# Reading a minibinder's interface with an archaeal repressor

The surface covered by the binder is a patch of helix and strand on a transcriptional repressor from Archaea. It mixes exposed hydrophobic side chains with charged groups and backbone available for hydrogen bonding. The binder, a miniprotein of 66 residues, meets it with its second and third helices and the loop between them.

Target sequence: MIDKAKARRSTRQRRLIVDAVKHSLNHPSASDIYATLADSGIGIATIYRQLSALVEDGEIGSVKYQGEVRYDPIIQPHAHIVCSKCDKIWDVELPKEIKNLAPTNGSFEKLDVDLTWKGVCSDCR

Starting binder sequence: GPFTERKFEELLQYLSPEERADLERNHRYNARVGGEDPFSKDMIIFIKEMLRENGHYDLEDYFFNQ

Every structure and outcome here is computed, and none has been checked by experiment. Each step makes one or two swaps in the parent sequence, meaning the best binder found up to that point.

## The end of helix 2 and the adjoining loop

A variant needs to be at least as good as its parent. Does the one with G34→L and P38→E clear that bar? Yes, it is predicted to surpass it. The binder's G34, in helix 2, and P38, in the loop, only graze the target's K64. L34 now lies against the target's K64, G67, E68 and V69 and makes a backbone hydrogen bond with K64, while the one from the binder's D37 disappears. E38 forms a salt bridge with the same lysine. Added nonpolar contact and a complementary charge could both help, but their shares cannot be separated. Both swaps enter the parent sequence.

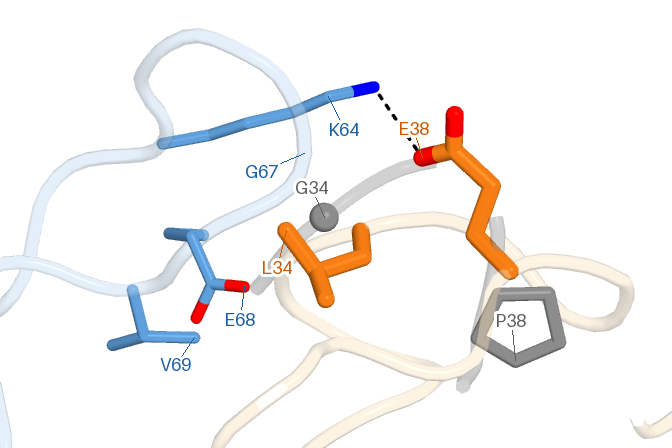
G34→L and P38→E beside the target's K64, G67, E68 and V69, with old side chains in gray, new ones in orange and target residues in blue. Each close-up shows one of several predicted models, with close polar atoms joined by dashes; only those that persist from model to model count as bonds in the text.

## Polar side chains on both helices

Is a variant with N26→E and E53→M predicted to bind more strongly? No, it appears to bind far more weakly, and no reliable bound structure emerges. In the parent, the binder's N26 in helix 2 rests against the target's Y48 and hydrogen-bonds to S52, while its E53 in helix 3 pairs with the target's R49. Methionine cannot make that salt bridge, and glutamate brings extra length and charge to a site occupied by a neutral amide. Either could be responsible, and both are dropped.

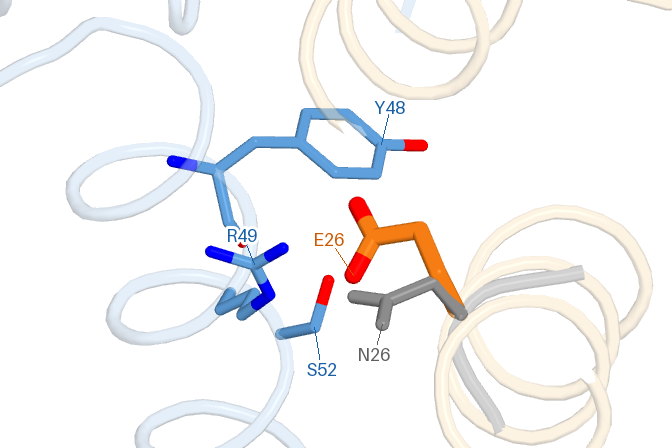
N26→E, overlaid on the parent's pose, near the target's Y48, R49 and S52.

What does D42→T do to binding? It is predicted to weaken it greatly, leaving the binder's placement uncertain. The binder's D42, early in helix 3, hydrogen-bonds to the backbone of the target's A30 and S31 and to the S31 side chain, and it nestles against A30 and Y48. Those backbone groups lie at the start of a target helix, a natural place for a carboxylate despite the like charge of the target's E68 nearby. Threonine is neutral and branched, and probably cannot reproduce the arrangement.

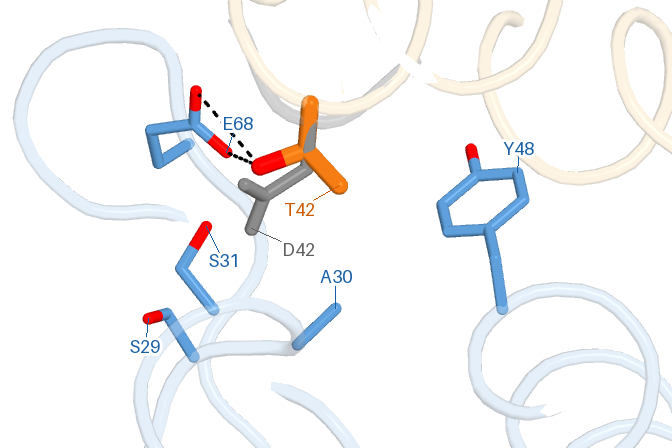
D42→T with the target's S29, A30, S31, Y48 and E68.

Should D42→Y bind worse than the parent sequence? Yes, far worse by prediction, again without a dependable complex. Tyrosine has a hydroxyl, but carries it at the far end of a bulky ring. It is unlikely to fit where the short aspartate reaches the target's A30 and S31, so D42 stays.

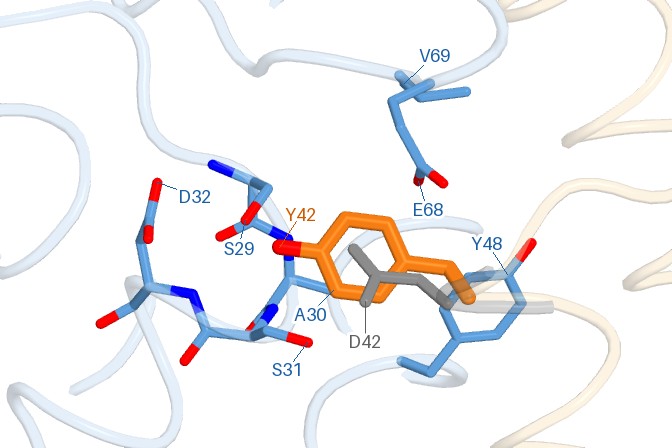
D42→Y, overlaid on the parent's pose, among target residues including A30, S31, Y48 and E68.

## Contacts with the target's strands and central helix

Does a variant carrying L34→Q and E53→R at least match its parent? No, it is predicted to fall far short, and its bound position is unresolved. Glutamine puts a polar amide where the binder's leucine covers the target's strand region from K64 to V69. Arginine replaces the acidic partner of the target's R49 with a like charge. Both changes look unfavorable, but this step cannot apportion the loss.

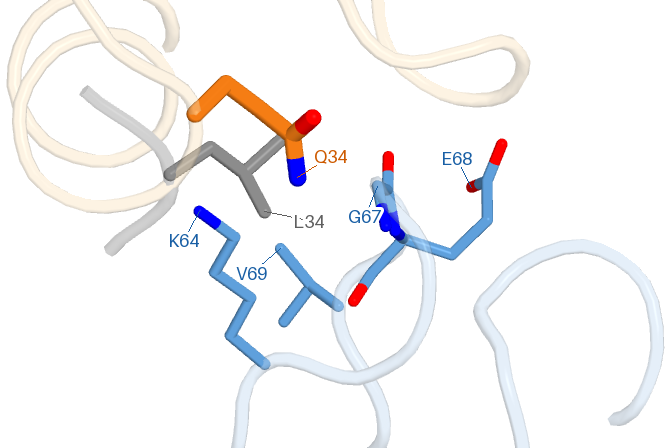
L34→Q, overlaid on the parent's pose, beside the target's K64, G67, E68 and V69.

Is E53→Q on its own expected to bind more strongly? No, it appears to bind more weakly. The salt bridge to the target's R49 is gone, and Q53 only brushes A45 and R49. Elsewhere, the binder's Y29 shifts from the target's V55 toward E56. Because glutamine keeps nearly the shape of glutamate, the result suggests that the negative charge itself matters.

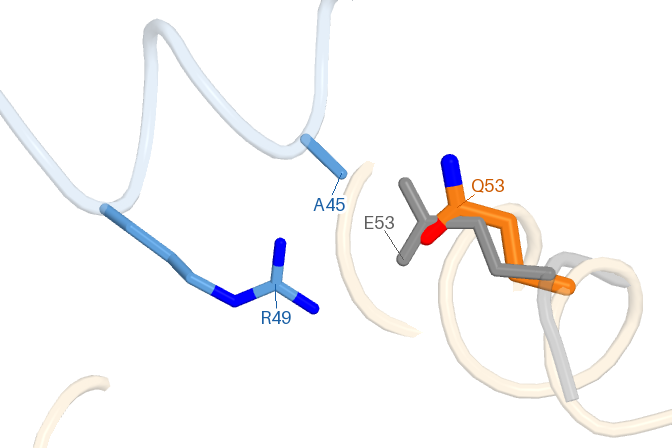
E53→Q near the target's A45 and R49.

How does V33→N affect binding? The prediction is that it weakens it. The binder's V33, in helix 2, sits against the target's K64 and V69, whereas N33 keeps only a glancing contact with K64. A valine and the hydrocarbon stem of a lysine offer a nonpolar surface, which probably suits another valine better than an amide. The parent keeps V33.

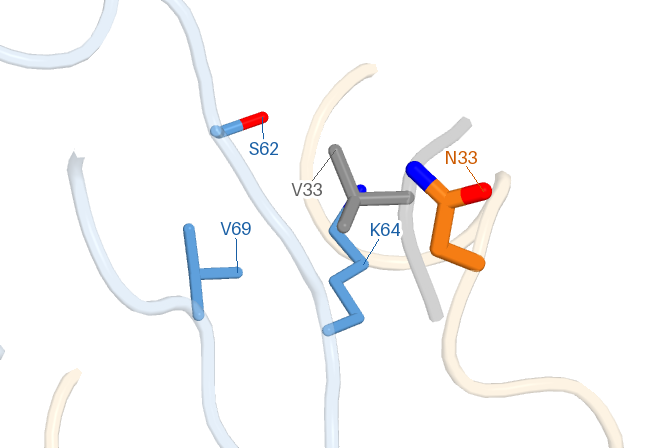
V33→N facing the target's S62, K64 and V69.

Should the pair L34→M and D42→L be expected to bind worse than the parent? Yes, much worse, and no convincing complex is predicted. Methionine is a fairly conservative replacement for the leucine lying over the target's strands. Leucine at position 42, however, has no side-chain atoms that can hydrogen-bond to the target's A30 and S31. The earlier swaps of D42 make it the likelier cause, although the effect of M34 alone remains unknown.

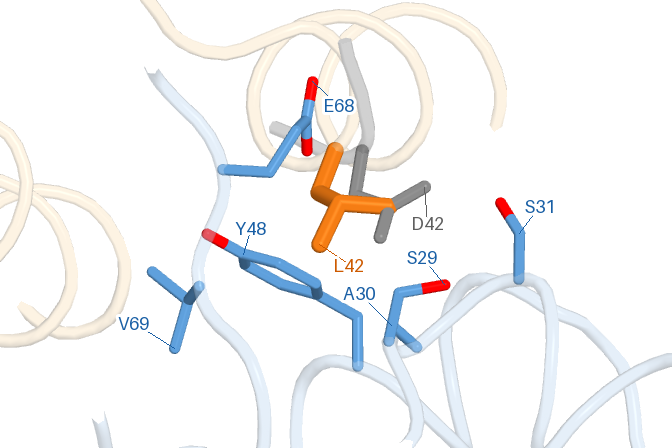
D42→L, overlaid on the parent's pose, near the target's A30, S31, Y48 and E68.

Do F46→D and E49→L together meet the standard of the parent sequence? No, the variant is predicted to miss it by a wide margin, with no settled way of docking. In helix 3, the binder's F46 lies across the target's A45, Y48 and R49, and its E49 leans on I44 and A45. Leucine might plausibly suit those last two, but aspartate trades a broad aromatic face for a small charged group. That trade is the more suspect, though the paired swaps cannot establish it.

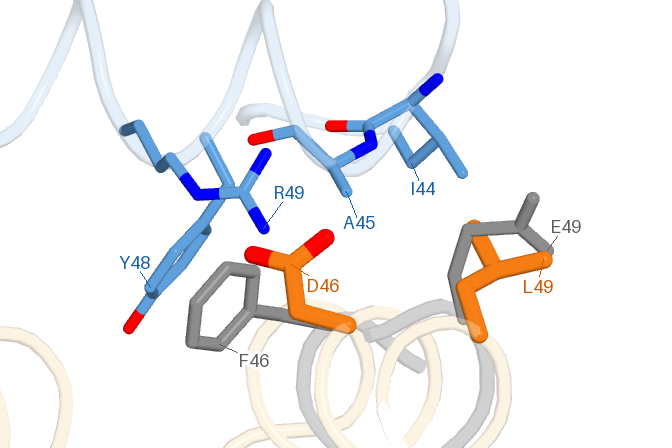
F46→D and E49→L, overlaid on the parent's pose, against the target's I44, A45, Y48 and R49.

## The loop between the helices

Is the D37→S variant predicted to hold the target more tightly? Yes, it appears to bind more strongly. Neither the aspartate nor the serine at this loop position keeps a lasting contact with the target, so direct contacts do not explain the gain. The differences lie elsewhere: the binder's S40 gains a hydrogen bond to the target's E68, and its Y29 leaves V55 to lie against E56 and hydrogen-bond to it. The loop may simply settle differently. S37 joins L34 and E38 in the parent sequence.

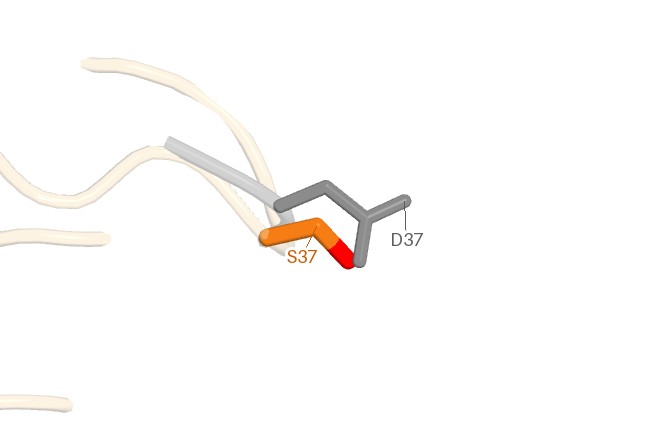
D37→S in the binder's loop, with no target residue close enough to be drawn.

## Around the target's Y48 and R49

What happens to binding with N26→A? It is predicted to weaken. In the present parent, the binder's N26 touches the target's Y48 and R49 and hydrogen-bonds to S52. Alanine has no polar group and scarcely reaches Y48. The binder's N30 also loses its hydrogen bond to Y48, and Y29 slips from E56 back to V55. The asparagine seems to supply both reach and a polar partner for S52, and it is retained.

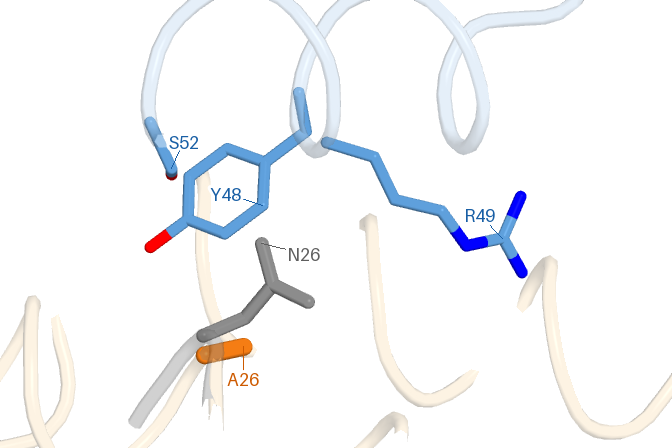
N26→A near the target's Y48, R49 and S52.

Should E53→L bind worse than its parent? Yes, it is predicted to be far worse. Leucine loses the salt bridge to the target's R49 and finds no consistent contact in its place. The binder's N26 also parts from R49, and the hydrogen bonds from its Y29 to E56 and its S40 to E68 vanish. Every variant so far that removes the charge of E53 has fared worse, which supports keeping an acid opposite this arginine.

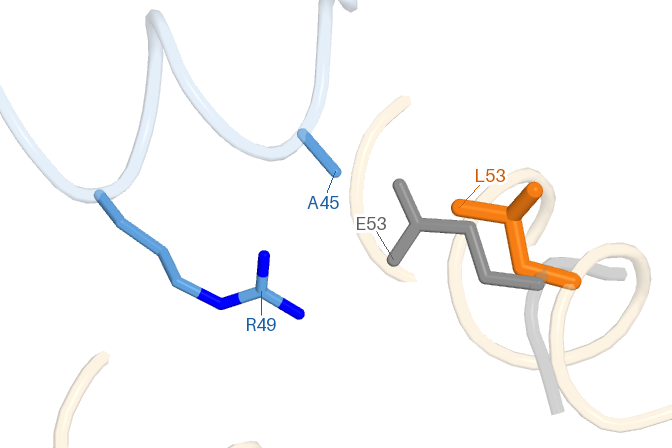
E53→L near the target's A45 and R49.

Is a binder with N30→I and V33→D at least as good as the parent sequence? No, by prediction it falls far below it. In helix 2, I30 rests against the target's Y48 but cannot make the hydrogen bond that N30 does. D33 gives up the valine's contacts with the target's V63, K64 and V69, and the binder's L34 loses its backbone hydrogen bond to K64. New contacts, including a salt bridge from the binder's R28 to the target's E56, do not make up the difference. A charge at position 33 probably suits that nonpolar patch poorly, but either swap could account for the loss.

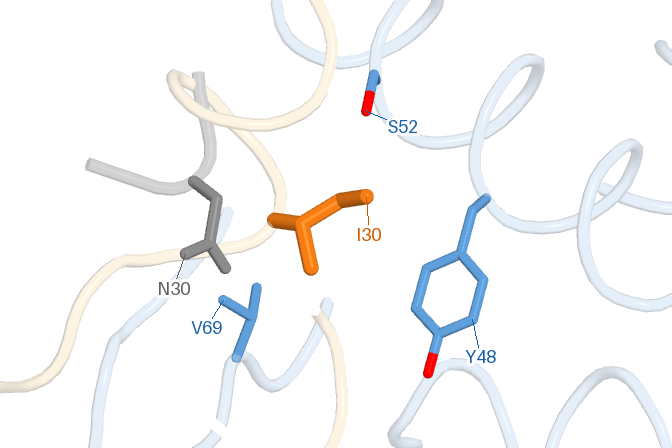
N30→I with the target's Y48, S52 and V69.

Is N30→I by itself predicted to bind more strongly than the parent? No, it appears to bind far more weakly, so this swap is enough for a large loss without D33. Here isoleucine hardly meets the target's Y48. The binder's D42 and I45 gain contacts with that tyrosine, but its N26 loses contact with it, and both the E38 salt bridge to the target's K64 and the S40 hydrogen bond to E68 are lost. In both I30 variants the contacts around Y48 rearrange, which suggests that a branched hydrophobe fits this spot badly.

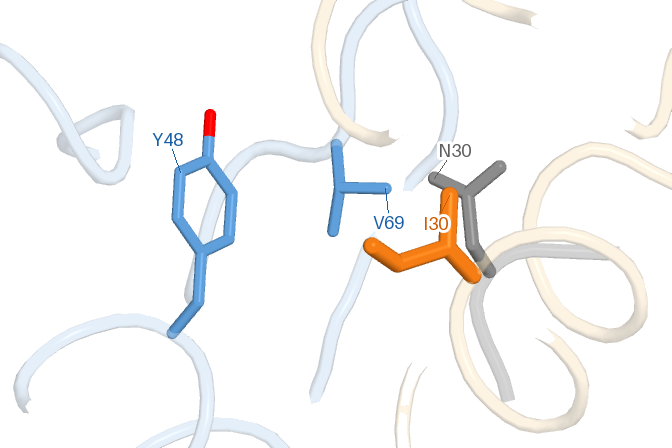
N30→I with the target's Y48 and V69.

What does F46→N do to binding? It is predicted to weaken it sharply, and the complex can no longer be modelled with confidence. Asparagine is too small and polar to replace the ring spanning the target's A45, Y48 and R49. With the binder's E49 untouched, this step isolates position 46 and suggests that its large nonpolar face is central to the interface.

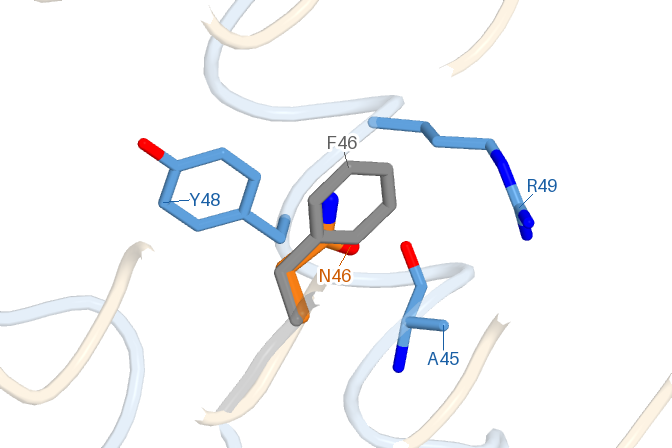
F46→N, overlaid on the parent's pose, facing the target's A45, Y48 and R49.

## The middle of helix 2

Should Y29→F bind worse than the parent sequence? No, it is predicted to bind better. The binder's Y29 lies against the target's E56 and hydrogen-bonds to it. Without the hydroxyl, F29 settles among the target's S52, V55, V69 and Y71, while the binder's R32 forms a salt bridge with E56. The ring probably gains more from this largely nonpolar hollow than it loses with the hydrogen bond. The binder's N26 no longer touches R49, and its N30 no longer hydrogen-bonds to Y48, so that bond alone is unlikely to explain the results with I30. F29 is kept.

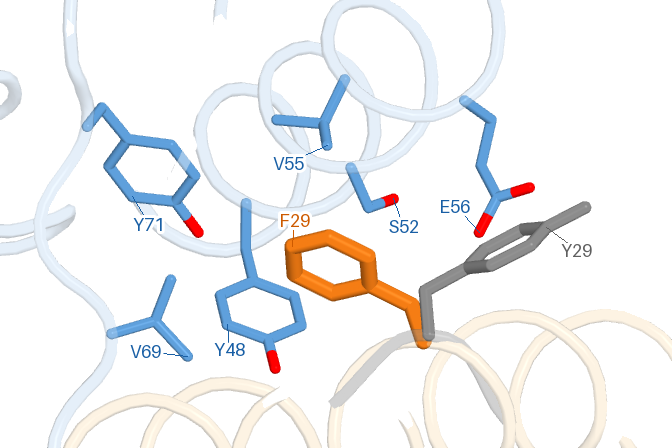
Y29→F among the target's Y48, S52, V55, E56, V69 and Y71.

## The whole interface

The best design overall carries Y29→F, G34→L, D37→S and P38→E. It is predicted to bind far better than the starting binder, and its interface is modelled with confidence.

Final binder sequence: GPFTERKFEELLQYLSPEERADLERNHRFNARVLGESEFSKDMIIFIKEMLRENGHYDLEDYFFNQ

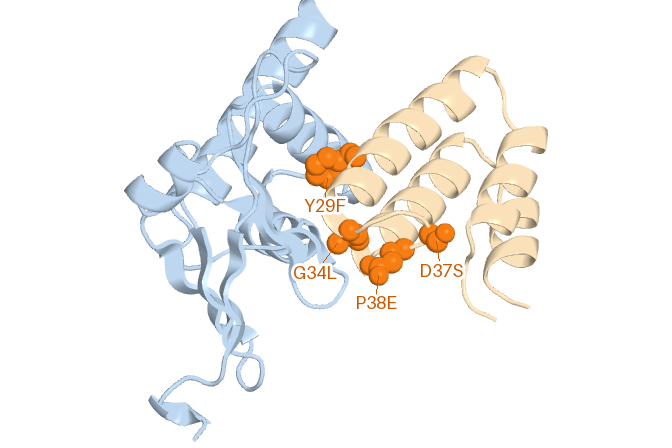
The final complex, with the target in pale blue, the binder in pale orange and the side chains that differ from the start as orange spheres.

Along the binder's helix 3, the predictions favor an aspartate at 42 for the target's A30 and S31, a phenylalanine at 46 across A45, Y48 and R49, and a glutamate at 53 to pair with R49. Along helix 2, they favor asparagines at 26 and 30 near the target's Y48, together with nonpolar F29 and V33 toward the surface around V69. The binder's L34 and E38 are favored as a pair beside the target's K64, and serine is preferred to aspartate at loop position 37.

The predictions argue against neutral or bulky replacements for D42, small polar residues at 46 and any loss of negative charge at 53. They also disfavor a polar side chain at 33, alanine at 26 and isoleucine at 30. In these models, the target favors hydrophobic side chains where its own surface is nonpolar, with well-placed acids and amides meeting its polar groups.